Q: How does an antibody grip a surface where exposed hydrophobic side chains lie among lysines, so that it must cover the greasy groups without stranding the charges? The target is a VRR-NUC domain-containing protein.

Target sequence: MASGFQNRIKREYEKKGYKVIKLAKTNANGITDLMCLKDGKSIFIESKEANDSLKELQKYRIDELKALGFDAFCLQDGKGRVYG

Starting antibody Fv: VH: QVQLVQSGAEVKKPGSSVKVSCKASGGILGDYLVGWVRQAPGQGLEWVGSVIATYGMINYARKFQGRVTITADKSSNIAYMELTSLRFEDTAVYYCARDLDIETEDGEKELTLTMAVWGQGTTVTVSS VL: QSALTQPPSASGSPGQSVTISCTGTYNDDVDDDKISWYQQHAGKVPKLMIFEVNQRASGVPDRFSGSKSGNTASLTVSGLQAEDEADYYCSSVNIFSLRLVFGGGTKLTVL

This is the structural model for those sequences.
């Protein structure tokens, strides 16, 4: 279950004043796990546990969000920002 | 329990501006999505724009970009919609509405992006 | 821009079921899981009936139900009653851009 690292990211961004929304229940296949809202900006974060890998559809979605002008990236436990 | 009360009807000339207010009681507006929807006589519902004030999120329908400004005053619990360069076709009832308040089983507040609580509407008439 | 197409009218007799469709286009990044349905009686403010495709709002009778197949969402009103006569609007919201669109509305007549 990826929720441990994901929840740490969520708490970190909440401390910074973001509204953090989990996107795991959406129909948008491969979309990032978290959407963070603050100061008129949306940040999209895919979270990966240390032993997991970023999938091609997830890379595509991150690229798509960045092309639309959003900040979007993948954080991996123990490695930091690994894509986007 | 949340109630939205809007400002009164307005009669405006073409080219002028109108600012409609929406005051909440029994709950806060700032953390929720507040939408503005209009309905011209005999017509359907048309989304104008939305705000989540606490987080600075503001979005307008493309049709209204450049003519609409949506704001909220968190301290007074009032949202506003200002529409400028009024035209005859802007004649409509303008509604404010607030998002649904839902908590998930794990206690997290979920954004549904719906309009569950509606104000009574403000009639704006544009005539010369 | 994305559009939601509804039939302009629908009708049924008391006790029957009526289904109202709401069809989106593939041209936009619309999240179908955020489809909602609103009821509006003549001269009244709209009322949220269904959200997230198939979730009933508080106080809405279980004879109102929502579903989706492909790019078409449906509102079904079973056990039709006279008070169900109203205009019905679907809406869709893109959760990423936070932009919303309404369908053109369907006038439901109870015969």

A: The structures and binding effects here are computed estimates that only experiments could confirm. Numbering runs sequentially along each chain. Binder residues are marked HC (heavy chain) or LC (light chain), and unmarked residues are the target's. Initially, HC Tyr55 and Met57 in CDR-H2 cover Leu37 and its neighbours, while CDR-H3 reaches Ile21 and CDR-L3 meets Leu23, Ile31 and Phe44. Each step modifies the incumbent, the best design so far.

Q: Does the variant with tyrosine in place of HC Leu111 and leucine in place of LC Ser97 lose affinity?

A: Yes, the predicted loss is large. HC Leu111 rests on Ile21, LC Ser97 has no steady partner, and the variant finds no reliable binding position. Both side chains grow, so crowding is plausible, but neither can be blamed alone.

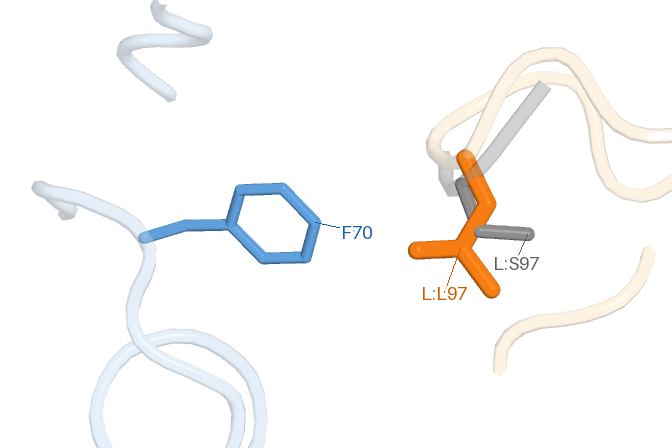
Leucine in place of LC Ser97, overlaid on the earlier pose near Phe70, with old side chains gray, new ones orange and target residues blue. In every panel, a dashed line is a polar contact in that particular model; the description keeps to bonds found in a majority of the models.

Q: Is aspartate in place of HC Glu108, with asparagine in place of HC Glu110, an improvement?

A: Yes, a predicted improvement, and both are kept. In CDR-H3, HC Glu108 only grazes Lys10, whereas aspartate forms salt bridges with Lys10 and Lys22. HC Glu110 has no steady contact, whereas asparagine lies against Lys22 and hydrogen-bonds to its backbone. Shorter polar groups seem to fit here, though the pose also shifts and the credit cannot be divided.

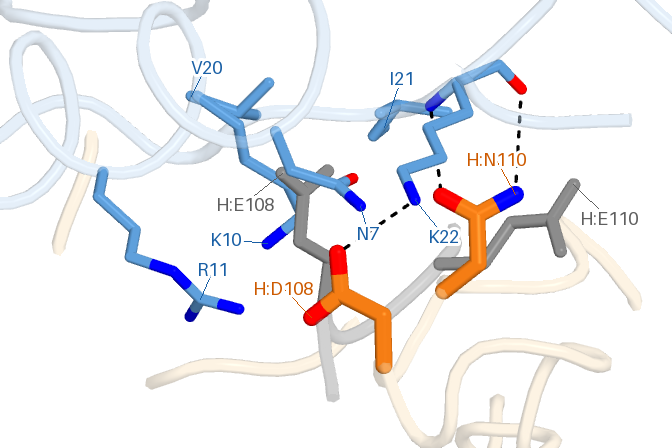
Aspartate at HC 108 and asparagine at HC 110 near Lys10 and Lys22, with the old binder overlaid on the new pose.

Q: Will the target be bound less tightly with valine in place of both LC Ile95 and LC Phe96?

A: No, more tightly in the prediction, and the valines carry forward. LC Val95 still meets Leu23. LC Val96 gives up the ring's contact with Ile31 but keeps Phe44, Leu65 and Phe70. Compact side chains may settle more easily on this hydrophobic patch, although the contacts alone do not explain the gain.

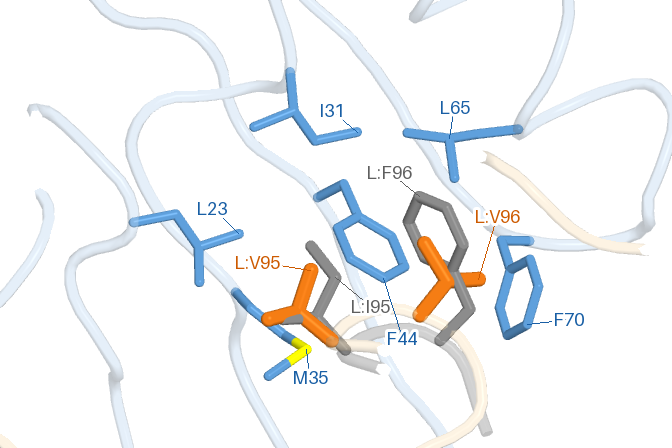
Valines at LC 95 and 96 beside Leu23, Ile31, Phe44, Leu65 and Phe70.

Q: With alanine in place of HC Leu111, would binding get stronger?

A: Yes, it is predicted to strengthen, giving a new incumbent. Leucine touches Lys19 and Ile21, alanine only Ile21. Meanwhile HC Ile52 comes to rest on Lys19, and backbone hydrogen bonds appear between HC Asp31 and Lys19 and between HC Lys109 and Lys10. Removing bulk probably lets the surrounding loops close in.

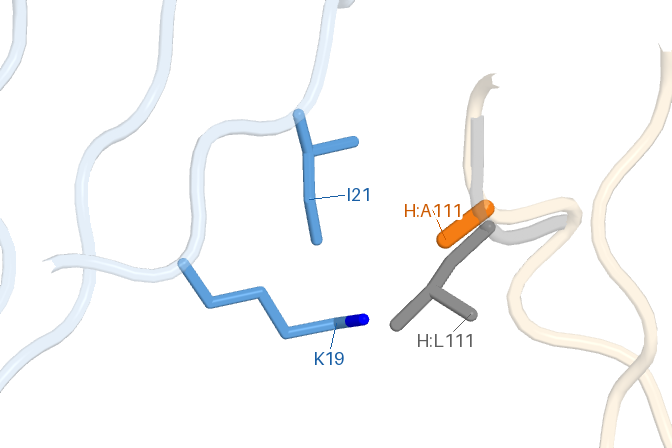
Alanine in place of HC Leu111 beside Lys19 and Ile21.

Q: Does glutamate in place of HC Asn110, with isoleucine in place of LC Val95, cost affinity?

A: Yes, predicted affinity falls, and the incumbent stays. Glutamate gains salt bridges with Lys22 and Lys25 but loses the hydrogen bond to the Lys22 backbone. Isoleucine adds Met35 to its Leu23 contact. Elsewhere, HC Lys109 loses its bond to Lys10 and HC Ala111 leaves Ile21, so the new contacts apparently fail to repay the lost ones.

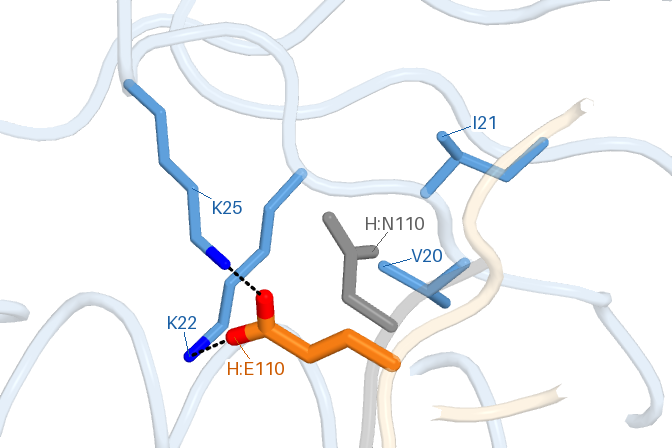
Glutamate in place of HC Asn110 near Lys22 and Lys25.

Q: Does methionine in place of LC Lys34 improve on the incumbent?

A: No, the two are predicted to be roughly equal, so lysine stays. This CDR-L1 residue merely brushes Lys22, and methionine makes no steady contact, suggesting that the charge matters little.

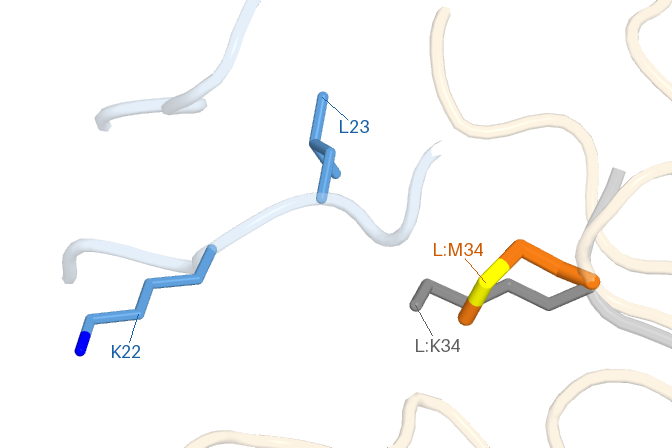
Methionine in place of LC Lys34 near Lys22 and Leu23.

Q: Will binding be less tight with phenylalanine in place of HC Asn110?

A: Yes, less tight in the prediction, and it is dropped. The ring still lies against Lys22 but cannot hydrogen-bond to its backbone, and HC Asp108 loses its salt bridge with Lys10. Packing alone seems a poor replacement for the amide.

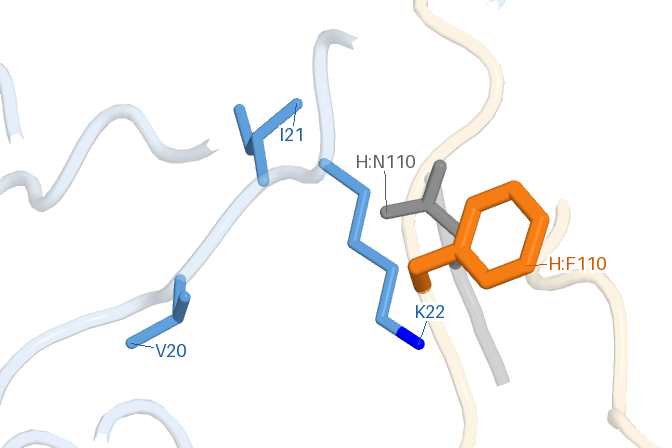
Phenylalanine in place of HC Asn110 beside Ile21 and Lys22.

Q: With glutamine in place of HC Asn110 and glutamate in place of LC Asp32, would binding strengthen?

A: No, it is expected to weaken, so neither is kept. Glutamine preserves both the packing and the backbone hydrogen bond at Lys22. LC Asp32 sits against Ile31, whereas glutamate only skims Lys25, Asn29 and Ile31. Either that looser contact or the longer amide could be responsible.

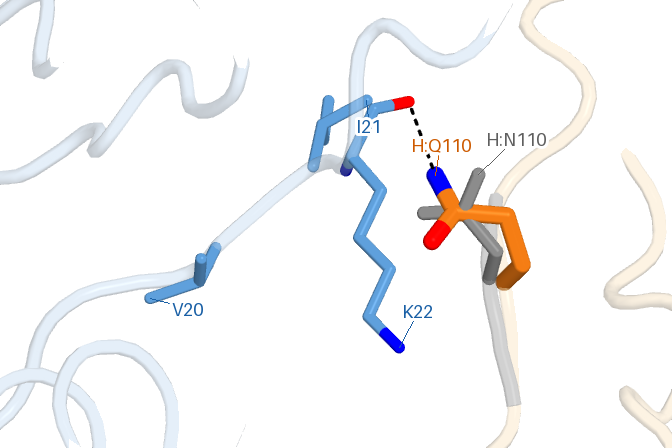
Glutamine in place of HC Asn110 beside Ile21 and Lys22.

Q: Does the variant with lysine in place of HC Asp106 lose affinity?

A: Yes, predicted affinity drops sharply, and aspartate stays. It hydrogen-bonds to Asn7 and forms a salt bridge with Lys22, while lysine holds nothing steadily. The pose shifts, and HC Lys109 loses its bond to Lys10. A positive charge is probably repelled by these target lysines.

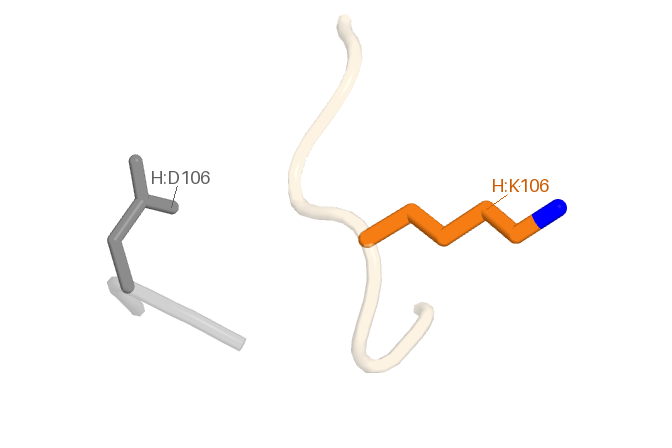
Lysine in place of HC Asp106, with the old binder overlaid on the new pose and no target residue close enough to draw.

Q: Is leucine in place of HC Tyr55, with isoleucine in place of HC Asp106, an improvement?

A: No, a large predicted setback that leaves the incumbent standing. HC Tyr55 covers Tyr18, Lys19 and Leu37, and its backbone pairs with those of Asp39 and Gly40. The variant has no credible pose. Losing either the ring or the carboxylate that meets Asn7 and Lys22 might explain that.

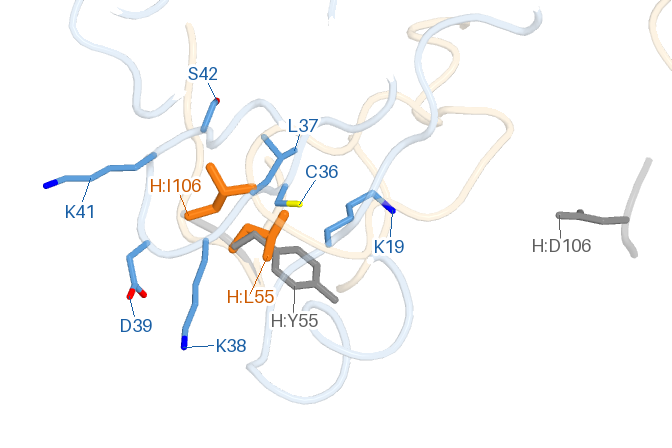
Leucine at HC 55 and isoleucine at HC 106, overlaid on the earlier pose, with Lys19, Leu37 and Asp39.

Q: Will the target be held less tightly with valine in place of LC Asp29 and histidine in place of LC Lys34?

A: No, about equally tightly in the prediction, and the incumbent remains. Faint contacts move from Glu64 to Arg61 at LC 29 and from Lys22 to Leu23 at LC 34, while LC Val96 loses Phe44. Both substituted positions appear peripheral.

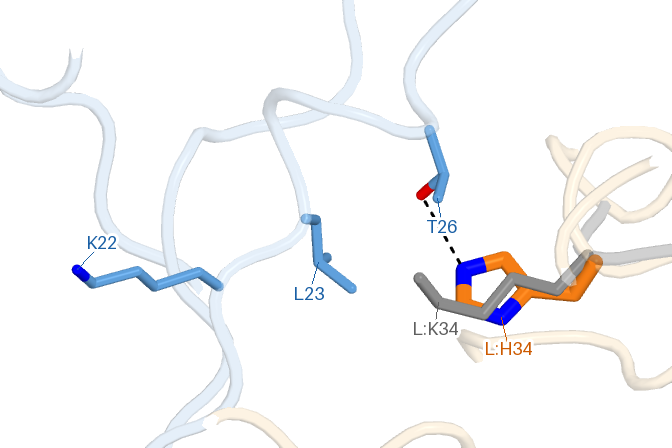
Histidine in place of LC Lys34 near Lys22, Leu23 and Thr26.

Q: With phenylalanine in place of both HC Tyr55 and LC Val96, would binding get stronger?

A: No, it is predicted to weaken greatly, and the pair is discarded. No dependable pose emerges. HC 55 loses only a hydroxyl, while LC 96 regains bulk against Phe44, Leu65 and Phe70. Earlier designs accommodate LC Phe96, which casts suspicion on the missing hydroxyl, but their surroundings differ.

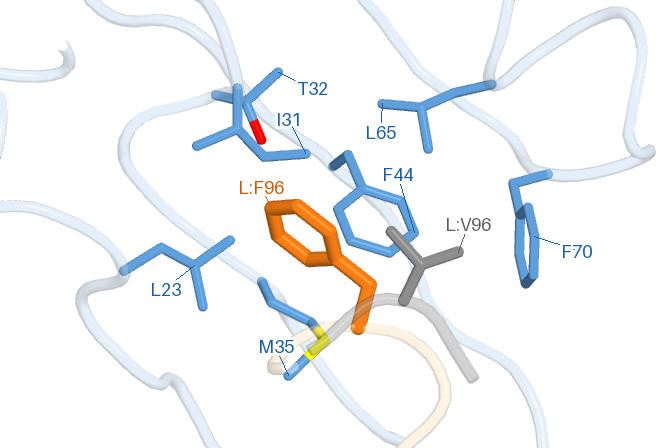
Phenylalanine in place of LC Val96, overlaid on the earlier pose near Phe44, Leu65 and Phe70.

Q: Is affinity lost with valine in place of HC Asp31 and asparagine in place of HC Asp106?

A: Yes, heavily in the prediction, so both aspartates stay. HC Asp31 in CDR-H1 has a backbone hydrogen bond with Lys19, and asparagine at HC 106 cannot form the Lys22 salt bridge. The variant cannot be placed reliably. Lost negative charge is a plausible cause, at either position.

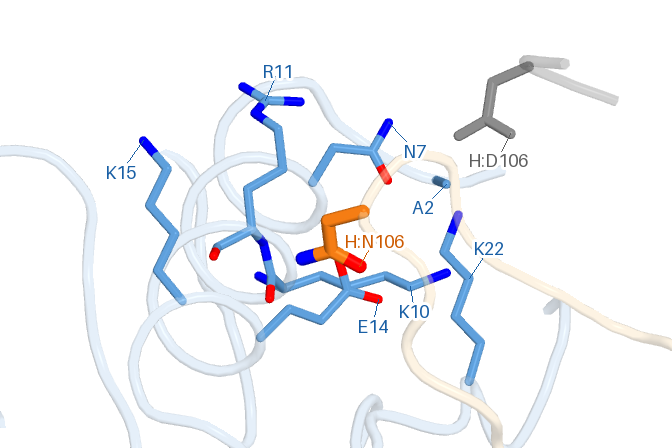
Asparagine in place of HC Asp106, overlaid on the earlier pose near Asn7, Lys10 and Lys22.

Q: Does tyrosine in place of HC Asn110, with valine in place of LC Lys34, beat the incumbent?

A: No, it is a predicted setback and is not kept. Tyrosine rests on Lys22 without the backbone hydrogen bond, and valine loses the faint Lys22 contact. Since LC 34 tolerates other substitutions, the ring is the likelier cause.

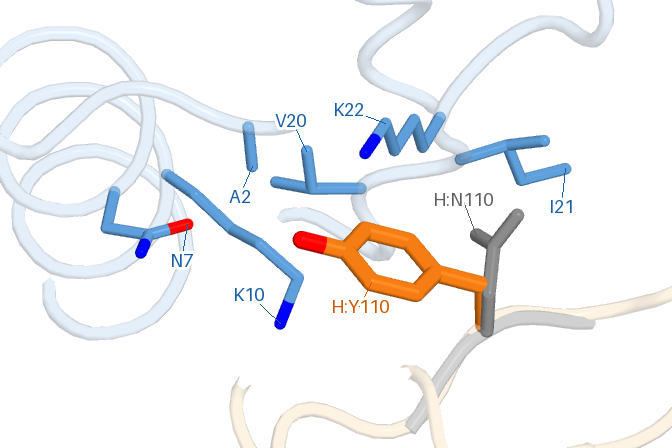
Tyrosine in place of HC Asn110 near Lys10, Ile21 and Lys22.

Q: Will binding be less tight with glutamine in place of HC Asn110 and leucine in place of LC Val30?

A: Yes, far less tight in the prediction, and the incumbent holds. HC Asn110 bonds to Lys22 and LC Val30 rests on Glu64, but the variant yields no trustworthy pose. Glutamine keeps its bond in an earlier step, so crowding by leucine is suspected, though not isolated.

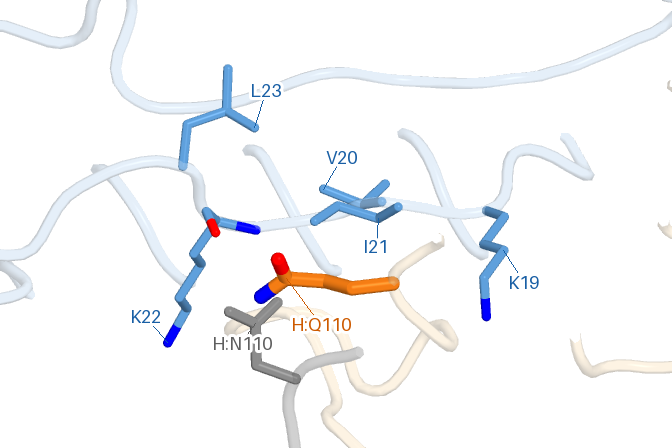
Glutamine in place of HC Asn110, overlaid on the earlier pose near Ile21 and Lys22.

Q: With serine in place of HC Asp31 and glutamine in place of LC Leu98, would binding strengthen?

A: No, it is expected to weaken greatly, and neither is adopted. Serine removes a negative charge near Lys19, and glutamine puts a polar group where leucine lightly touches Met35 and Leu37. Either could matter, but without a reliable pose the cause stays open.

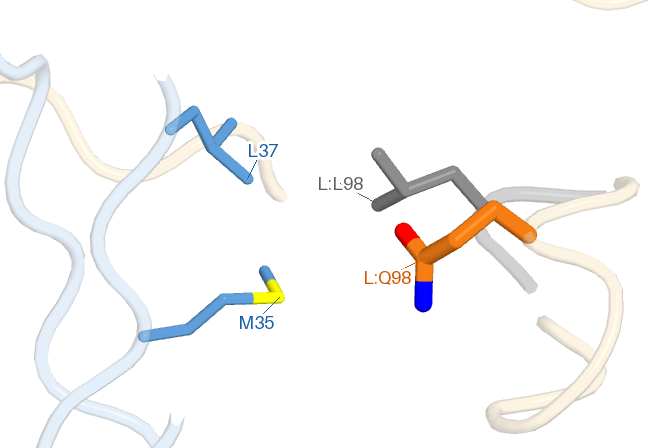
Glutamine in place of LC Leu98, overlaid on the earlier pose near Met35 and Leu37.

Q: Which design is best overall?

A: The one carrying HC Asp108, Asn110 and Ala111 with LC Val95 and Val96. It is predicted to bind far better than the start, with a confidently modelled interface.

Final sequence: VH: QVQLVQSGAEVKKPGSSVKVSCKASGGILGDYLVGWVRQAPGQGLEWVGSVIATYGMINYARKFQGRVTITADKSSNIAYMELTSLRFEDTAVYYCARDLDIETEDGDKNATLTMAVWGQGTTVTVSS VL: QSALTQPPSASGSPGQSVTISCTGTYNDDVDDDKISWYQQHAGKVPKLMIFEVNQRASGVPDRFSGSKSGNTASLTVSGLQAEDEADYYCSSVNVVSLRLVFGGGTKLTVL

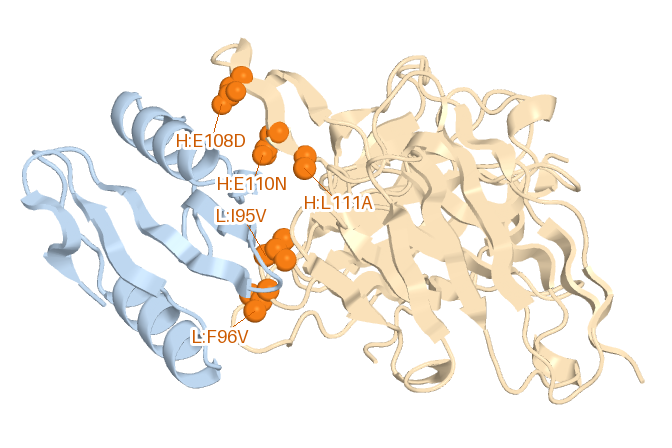
The whole final complex, with the target pale blue, the binder pale orange and side chains that differ from the start as orange spheres.

Q: What does this target want from a binder?

A: The predictions favor short acids at HC 106 and 108, facing Asn7, Lys10 and Lys22, and asparagine at HC 110 to reach the Lys22 backbone. They favor compact hydrophobic groups: alanine at HC 111 on Ile21, and valines at LC 95 and 96 on Leu23 and the Phe44 patch. HC Tyr55 and Met57 cover the region around Leu37 and look worth keeping, as do HC Asp31 and LC Val30, although none is varied alone. LC 29 and 34 appear tolerant. The predictions argue against positive charge at HC 106, rings at HC 110, bulk at HC 111, and trading a backbone hydrogen bond for extra salt bridges.